# Nanobody substitutions against an archaeal peroxiredoxin

The target is a thioredoxin-dependent peroxiredoxin from Archaea.

Target sequence: MPLEEGTDAPTVSARNQDGETVTLEFEEPTVLYFYPRDDTPGCTIEANQFQRERETYRDAGVEIYGVSTDDVDSHQDFCEQEGLEFDLLADPDEEISDAFDVPRREGRGGLPAAERTTFVLDEGKVKAVSKNVDPDGHARDVLLETVDEGIVSLPE

Starting nanobody, numbered sequentially along the chain: QVQLVESGGGLVQAGGSLRLSCAASGRYVGLYAMAWFRRAPGKEREFVAAISSYGSKTYYTDSVKGRFTISRDHAKNTVSLQMNSLRPEDTAVYYCAAILDSKLRNWKVDSWGQGTRVTVSA

Modelled complex:
């Protein structure tokens, strides 16, 4: 069961698609979305829509990070192919998935794949969690819900 | 602070056409899915048509399919309902609504307009 709303957010440290180590303490508003695998139809839709909304997220002061069990090289290829400018975090050892209690299923080739799960984090805590996410429309929905719940404000 | 203002209602004879418009305002209002609902005299408000936030999907109640077309102009933040082949049973107050994409199936509306009256005479 994914971490519930109100739980302290674990600190995470992982490499992004450029091989750079990113350390997240979640003291600022952040959307951390888990997806099964790079370069699959649903995951491509989700990533492209987060990219399409990137400026709106920036205006709201909300960072975007994607997480999957793919490695750095896979994330690099996916970011180049799809033109993604936000960070994808490599979780091949499932350390981030374990810290957030994100369910996994057996994916293609027997590799574990994260179930589609999104966390909204701020102040070092889980502010919201979305389970069994439908990728189409999600990037807009999660931003609007974050504003509607008072976690952040969209600039006027 | 999503504000929705409908226009284009009026009196029309059966078989005629009307185009309703909904002007949407508010920061980031363009991120919502949009819908039209209607309320006939003595009846509950009912769903008419919806268009997803990206504009890629449209939905219609069975009684209006083929006659009504929903569309949106993202640059102007407007949503339109083209109503053709109008019938007396289409007489209602028509409301514009803003809805999250994930809520389109259960019709949990975030914001409503004031409504515009459509009267279709026999």
């Amino acid at each position: 069961m994914p971490l519930e709303e109100g739980t302290d957010a674990p600190t995470v440290s992982a490499r992004n698609q450029d091989g750079e180590t990113v350390t997240l303490e979640f003291e600022e508003p952040t959307v951390l979305y888990f997806y099964p695998r790079d370069d699959t139809p649903g995951c491509t839709i989700e990533a492209n829509q987060f990219q399409r909304e990137r400026e709106t997220y920036r205006d709201a002061g909300v960072e975007i990070y994607g997480v999957s069990t793919d490695d750095v090289d896979s994330h690099q290829d996916f970011c180049e192919q799809e033109g993604l400018e936000f960070d994808l975090l490599a979780d091949p050892d499932e350390e981030i998935s374990d810290a957030f209690d994100v369910p996994r299923r057996e994916g293609r080739g027997g590799l574990p794949a994260a179930e589609r799960t999104t966390f909204v984090l701020d102040e070092g805590k889980v502010k919201a969690v979305s389970k069994n996410v439908d990728p189409d429309g999600h990037a807009r929905d999660v931003l609007l819900e974050t504003v509607d719940e008072g976690i952040v404000s969209l600039p006027e | 602070q999503v504000q929705l203002v409908e226009s284009g209602g009026g009196l029309v004879q059966a078989g005629g056409s009307l185009r309703l418009s909904c002007a949407a305002s508010g920061r980031y209002v363009g991120l919502y899915a949009m819908a039209w609902f209607r309320r006939a005299p003595g009846k509950e408000r009912e769903f008419v048509a919806a268009i997803s936030s990206y504009g890629s999907k449209t939905y219609y109640t069975d009684s209006v399919k083929g006659r009504f077309t929903i569309s949106r102009d993202h640059a102007k933040n407007t949503v339109s309902l083209q109503m053709n082949s109008l019938r007396p049973e289409d007489t209602a107050v028509y409301y514009c609504a803003a809805i999250l994409d994930s809520k389109l199936r259960n019709w949990k509306v975030d914001s409503w307009g004031q409504g515009t009256r459509v009267t279709v005479s026999a």

Every structure here is predicted, and every verdict on binding is computed from those models rather than measured.

## Trial 1: Tyr54Lys, Ser102Tyr and Lys103His

The binder's Tyr54, in CDR2, lies against target Gln49, Arg52 and Arg140 and hydrogen bonds to Glu53. In CDR3, Ser102 hydrogen bonds to target Asp141, and Lys103 pairs with target Glu145. The predicted effect of replacing all three is negative. The variant has no reliable pose, but losing the aromatic ring and the salt bridge could both contribute.

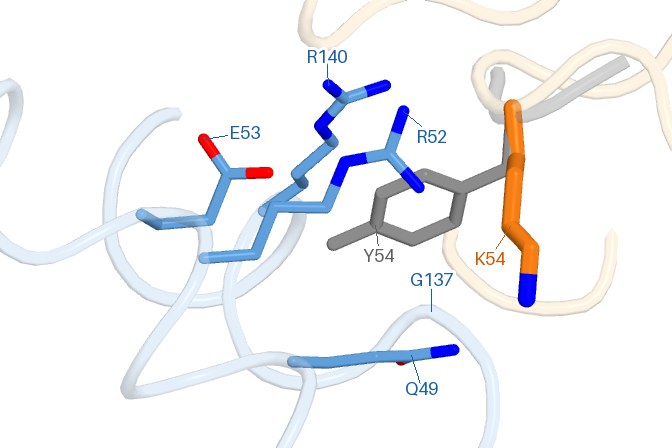
Tyr54Lys overlaid on the earlier pose near target Gln49, Arg52, Glu53 and Arg140, with the old side chain gray, the new one orange and target residues blue. Each close-up shows one of several predicted models, with close polar atoms joined by dashes; some don't hold up in repeat predictions, and the text doesn't count them.

## Trial 2: Arg27Thr and Ser53Ala

Arg27 in CDR1 reaches the target's C-terminal Pro155 and Glu156, while the backbone of binder Ser53 hydrogen bonds to target Arg140. This pair is predicted to be deleterious. The new contacts are uncertain, though threonine may be too short to reach the terminus.

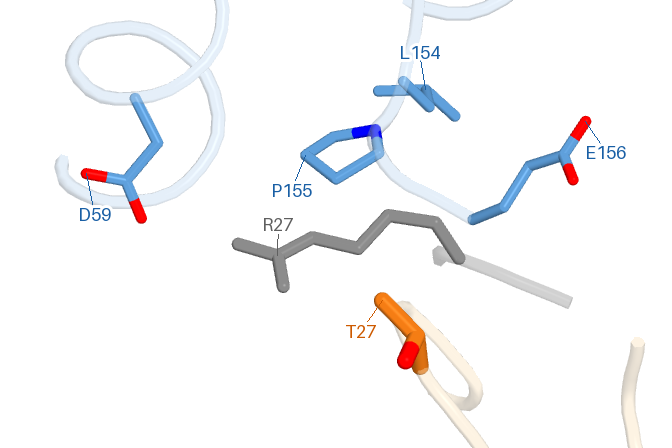
Arg27Thr beside target Asp59, Leu154, Pro155 and Glu156.

## Trial 3: Arg27Met and Tyr54Asp

Binder Arg27 hydrogen bonds to the backbone of target Pro155, and Tyr54 to target Glu53. Changing both has a negative predicted effect, with no dependable placement. Aspartate gives up the ring's packing and would bring a negative charge toward Glu53, a plausible penalty.

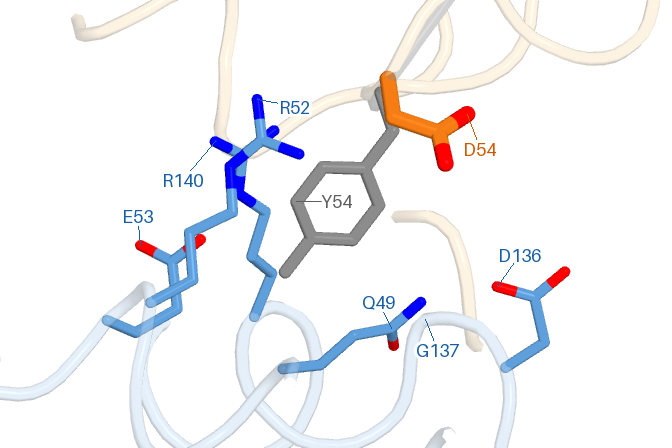
Tyr54Asp overlaid on the earlier pose, with target Gln49, Arg52, Glu53 and Arg140.

## Trial 4: Leu100Pro, Asp101Pro and Lys103Gly

In CDR3, Leu100 rests on target Asp141, Leu144 and Glu145, and Lys103 pairs with that glutamate. Binder Asp101 touches target Gly137 and makes a backbone hydrogen bond to Asp141. The combination is predicted to be deleterious. No clear pose emerges, but prolines lack an amide hydrogen and restrict the backbone, which probably suits this loop poorly.

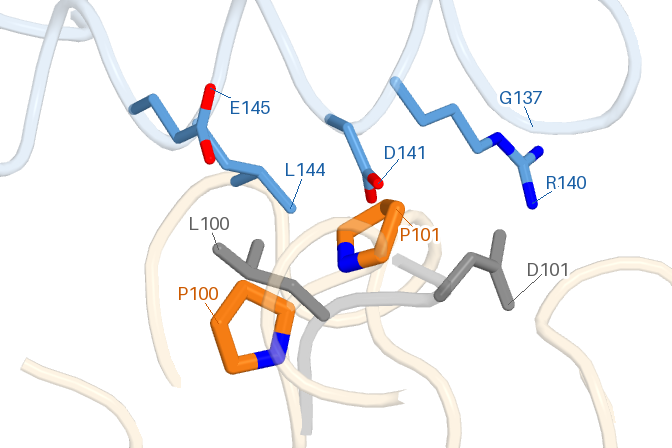
Leu100Pro and Asp101Pro on the earlier pose, near target Gly137, Asp141, Leu144 and Glu145.

## Trial 5: Tyr54Pro, Leu100Lys and Asp101Phe

These substitutions remove the binder's ring by target Arg52, its leucine on target Leu144 and its aspartate by target Gly137. The predicted effect is negative, so the starting design remains the best design so far. With both loops altered and the pose unresolved, no single substitution can be blamed.

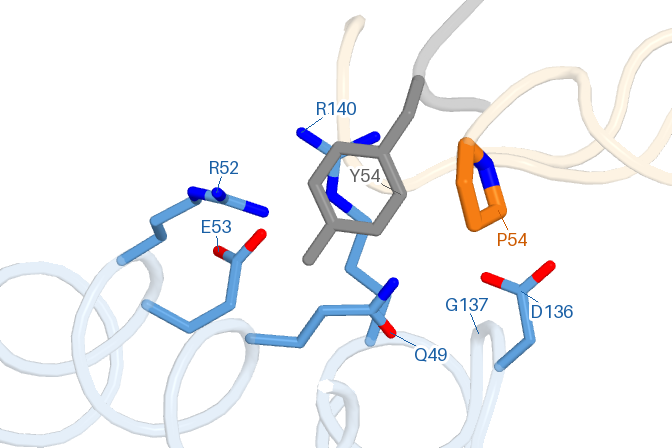
Tyr54Pro with target Gln49, Arg52, Glu53 and Arg140.

## Trial 6: Trp107Leu and Asp110His

Binder Trp107 has no steady target contact, while Asp110 sits near the like charge of target Asp148. Replacing them is predicted to be deleterious. Removing a repulsion would ordinarily help, so the old contacts do not explain this, and the variant offers no trustworthy pose.

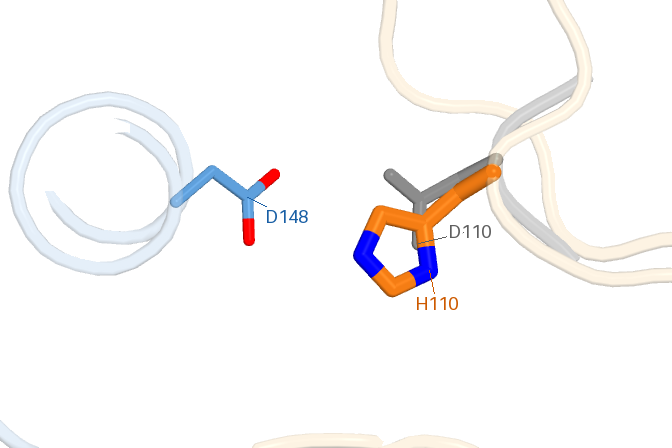
Asp110His overlaid on the earlier pose beside target Asp148.

## Trial 7: Leu31Phe and Ser102Ala

Leu31 in CDR1 sits on target Arg140 and Leu144. Binder Ser102 hydrogen bonds to target Asp141 through both backbone and side chain. Here the predicted effect is positive, and both substitutions are carried forward.

Phe31 keeps the leucine's partners and also reaches target Glu53, Thr56 and Leu143, perhaps filling the space between the helices better. Ala102 retains the backbone bond, suggesting the hydroxyl is dispensable. Elsewhere, binder Arg27 loses its bond to target Pro155, and binder Tyr28 leaves target Leu154.

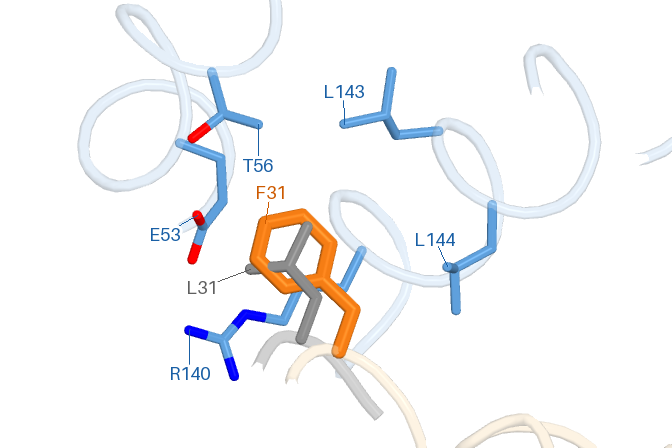
Leu31Phe among target Glu53, Thr56, Arg140, Leu143 and Leu144.

## Trial 8: Tyr32Asn, Tyr54Ala and Arg105Ser

In the best design so far, binder Tyr32 lies on target Leu144 and hydrogen bonds to Asp148. Tyr54 holds its site by target Glu53, and Arg105 forms a salt bridge with target Asp134. Shortening all three is predicted to be strongly deleterious. The pose is uncertain, but such small side chains probably cannot replace the rings or the charge pair.

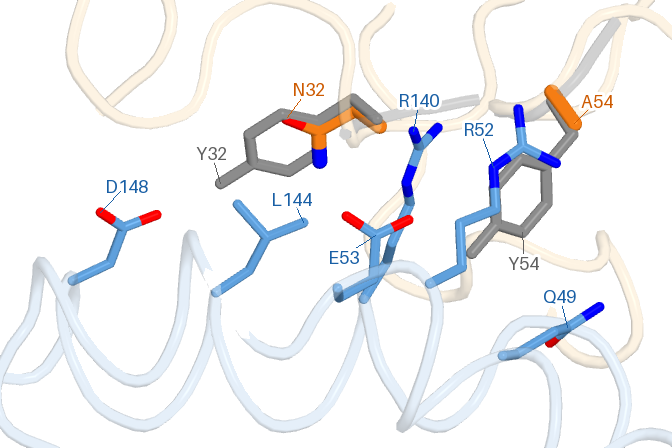
Tyr54Ala and Tyr32Asn on the earlier pose, with target Arg52, Glu53, Arg140, Leu144 and Asp148.

## Trial 9: Phe31Leu and Arg105Lys

Binder Phe31 spans the target from Glu53 across to Leu144, and Arg105 pairs with target Asp134. Their replacement has a negative predicted effect. Leu31 touches only target Arg140 and Leu144, Lys105 keeps the salt bridge, and binder Arg27 and Tyr28 pick up target Leu154. The cost could lie in reduced packing or in lysine's different geometry.

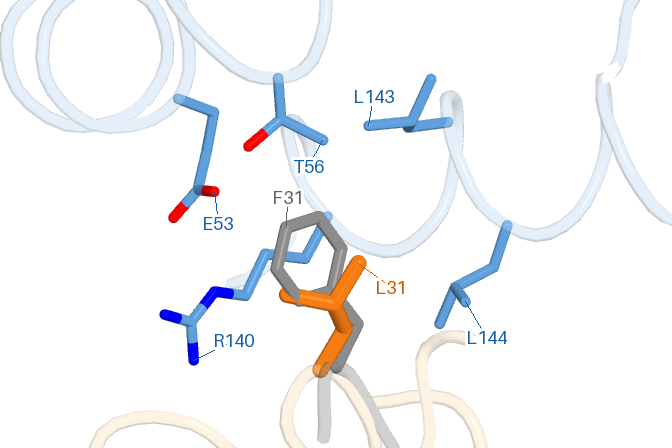
Phe31Leu with target Glu53, Thr56, Arg140, Leu143 and Leu144.

## Trial 10: Phe31Leu, Leu100Pro and Arg105Leu

Binder Phe31 and Leu100 both lean on target Leu144, while Arg105 meets target Asp134. The predicted effect is strongly negative. Contacts cannot be assigned, but leucine cannot form the salt bridge, and proline may distort CDR3.

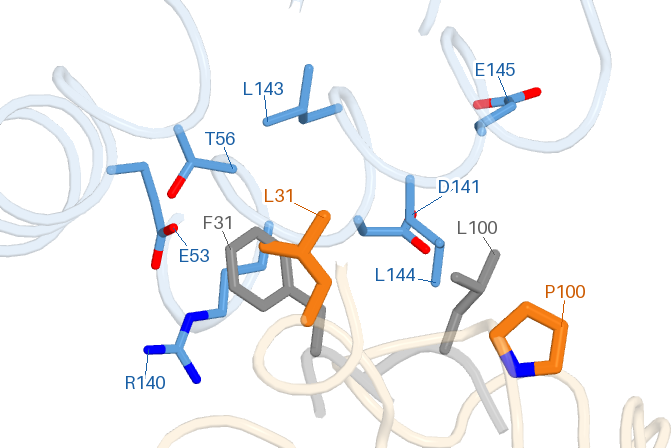
Phe31Leu and Leu100Pro near target Thr56, Arg140, Asp141, Leu144 and Glu145.

## Trial 11: Ser53Thr and Arg105Leu

The backbone of binder Ser53 bonds to target Arg140, and Arg105 balances the charge of target Asp134. This variant is predicted to be strongly deleterious and has no settled pose. The lost charge pair is one possible cause, and crowding by the branched threonine is another.

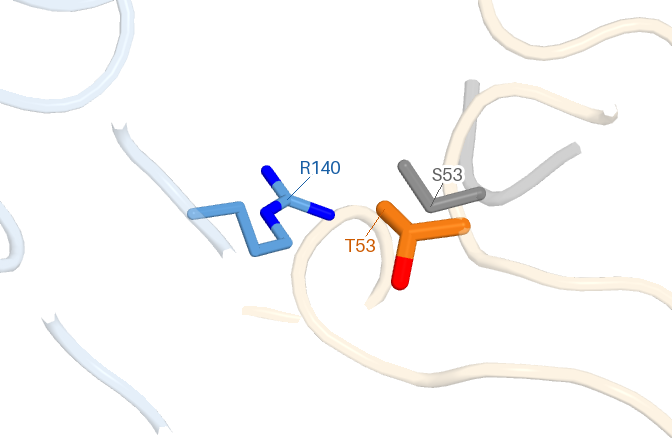
Ser53Thr beside target Arg140.

## Trial 12: Phe31Leu and Asp101Gly

Binder Phe31 lies between the target's helices, and Asp101 sits against target Gly137 and Asp141. Together these substitutions have a large negative predicted effect. Glycine could still make the backbone bond to Asp141, but its flexibility may loosen the loop, although the model is too uncertain to show this.

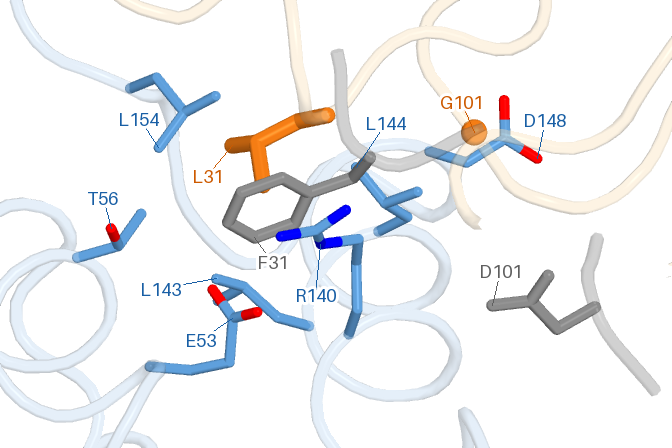
Phe31Leu and Asp101Gly with target Glu53, Thr56, Arg140, Leu144 and Asp148.

## Trial 13: Phe31Leu and Leu104Ile

Binder Phe31 contacts target Glu53, Thr56, Arg140, Leu143 and Leu144, whereas binder Leu104 has no lasting partner on the target. The pair is predicted to be beneficial, and this becomes the best design so far.

Leu31 again touches only Arg140 and Leu144, and Ile104 gains no steady contact, so the contacts do not explain the gain. Isoleucine might favor a useful CDR3 shape. The ring at position 31 is evidently not required.

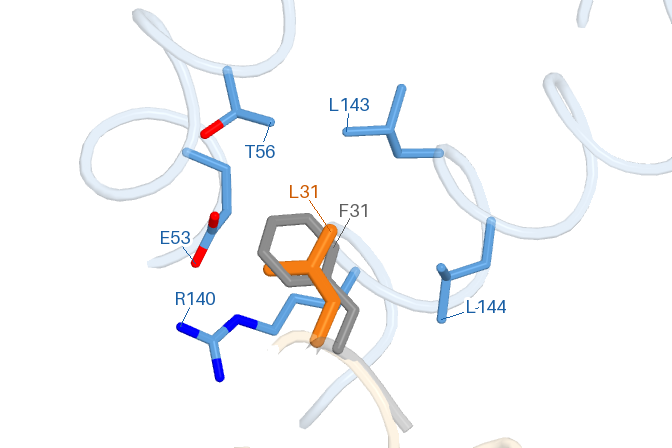
Phe31Leu against target Glu53, Thr56, Arg140, Leu143 and Leu144.

## Trial 14: Ser56Thr and Asp101Asn

Binder Ser56 only grazes target Asp136. Asp101 keeps its backbone bond to target Asp141 despite their like charges. The predicted effect is strongly negative.

Thr56 gains a hydrogen bond to Asp136, and the backbone of binder Gly30 gains one to target Arg140, but Asn101 loses steady contact altogether. Keeping this part of CDR3 seated seems to matter more than removing the repulsion.

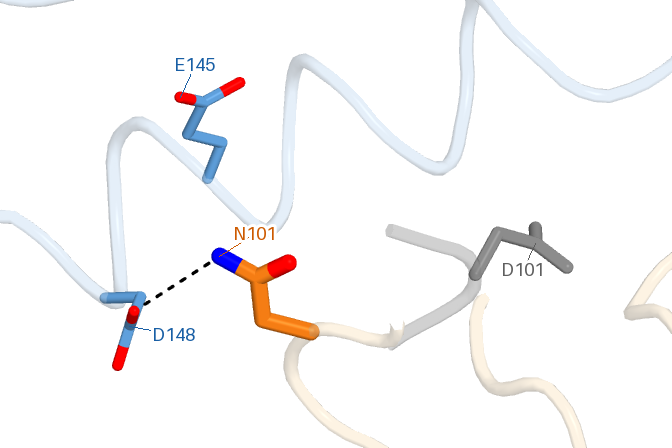
Asp101Asn with target Glu145 and Asp148, the old binder overlaid on the new pose.

## Trial 15: Lys57Arg and Asp101Tyr

Binder Lys57 forms a salt bridge with target Asp136, and Asp101 touches the neighboring target Gly137. Substituting both is predicted to be strongly deleterious, with no credible pose. Arginine preserves the charge, so the bulky tyrosine is the likelier cause, though it is not tested alone.

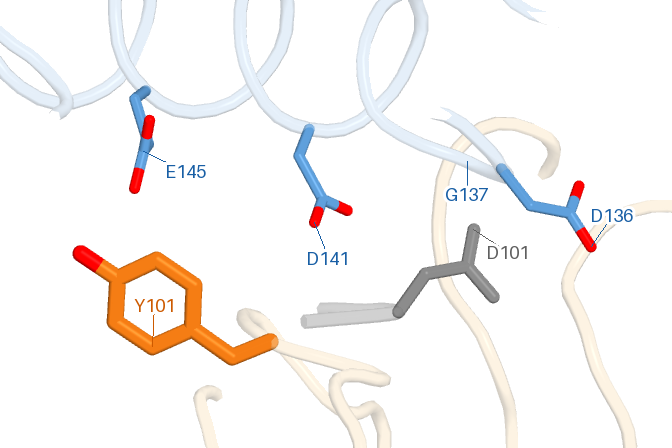
Asp101Tyr on the earlier pose, near target Asp136, Gly137, Asp141 and Glu145.

## Trial 16: Lys103Ser, Trp107Gly and Asp110His

In the best design so far, none of these CDR3 residues holds a steady target contact. The predicted effect is strongly positive, and all three substitutions are kept.

His110 just brushes target Asp148, while Ser103 and Gly107 make no stable contact, so direct interactions explain little. A change in the loop's preferred shape is possible. Asp110His also appears in the deleterious trial 6, so it cannot simply take the credit.

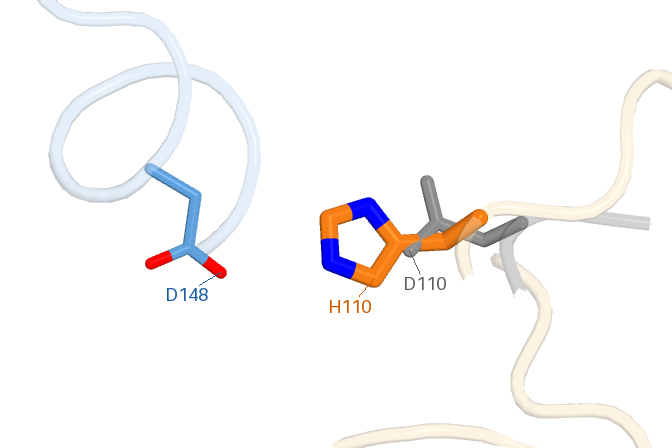
Asp110His beside target Asp148.

## Trial 17: Leu31Ile and Asp101Glu

Binder Leu31 rests on target Arg140 and Leu144, and Asp101 meets target Gly137 and Asp141. These conservative substitutions are predicted to be strongly deleterious.

Ile31 keeps the same partners, and Glu101 keeps the backbone bond but leaves Gly137. Binder Lys57, Tyr32 and Tyr28 lose their links to target Asp136, Asp148 and Val147, respectively. Tyr28 instead meets target Asp59 and Leu154, and binder Arg27 bonds to target Glu156. This suggests that the binder shifts into a less favorable seat.

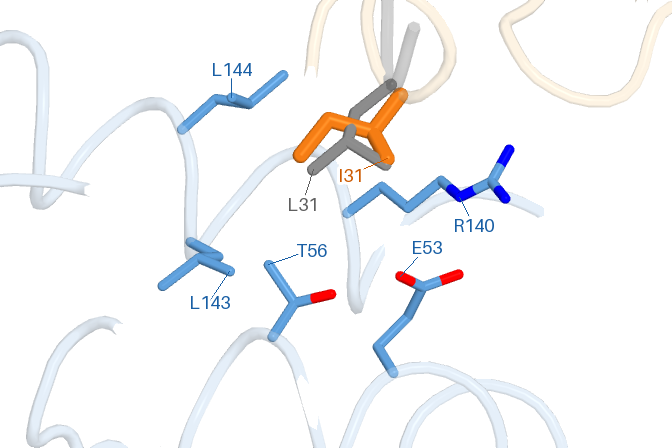
Leu31Ile among target Glu53, Thr56, Arg140, Leu143 and Leu144.

## Trial 18: Leu31Ile and Leu100Ile

Both binder leucines touch target Leu144, with Leu31 also on target Arg140 and Leu100 on target Asp141 and Glu145. The predicted effect is strongly negative. The pose is unreliable, but branching nearer the backbone may spoil the fit at either position.

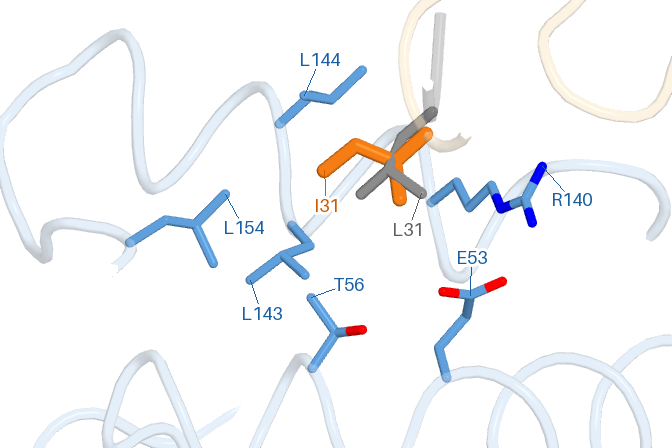
Leu31Ile with target Thr56, Arg140, Leu143, Leu144 and Leu154.

## The resulting design and what the target favors

The best design overall comes from trial 16 and is predicted to bind far better than the start. It carries Ser102Ala, Lys103Ser, Leu104Ile, Trp107Gly and Asp110His, with position 31 back to leucine.

Final sequence: QVQLVESGGGLVQAGGSLRLSCAASGRYVGLYAMAWFRRAPGKEREFVAAISSYGSKTYYTDSVKGRFTISRDHAKNTVSLQMNSLRPEDTAVYYCAAILDASIRNGKVHSWGQGTRVTVSA

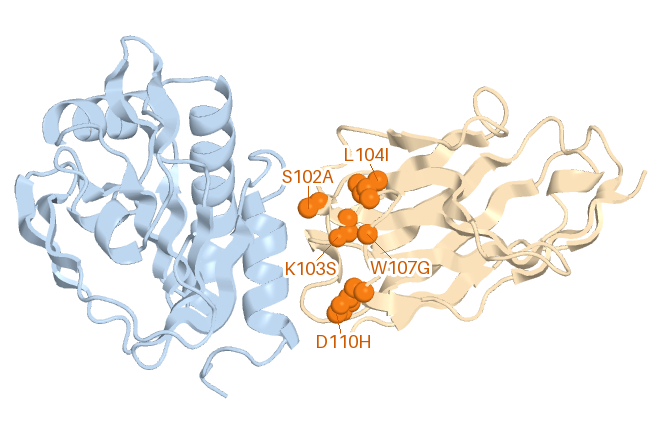
The final complex, with the target pale blue, the binder pale orange and side chains that differ from the start as orange spheres.

The predictions favor a binder that covers the target helix from Arg140 to Asp148. Leucine or phenylalanine at binder position 31, tyrosine at 32 and leucine at 100 gather around target Leu144, while Tyr28 rests on target Thr56 and Val147. In CDR2, they favor Ser53 with its backbone on target Arg140, Tyr54 with both ring packing and a hydrogen bond to target Glu53, and a positive Lys57 facing target Asp136.

In CDR3, the backbones of Asp101 and a small residue at 102 hold target Asp141. Every variant that replaces Tyr54, Leu100 or Asp101 fares worse, as does every one that replaces Arg105, though always alongside other substitutions. The predictions therefore favor keeping those residues, avoiding proline or new beta-branched side chains in the contact core, and varying the nearby CDR3 positions that make little contact with the target.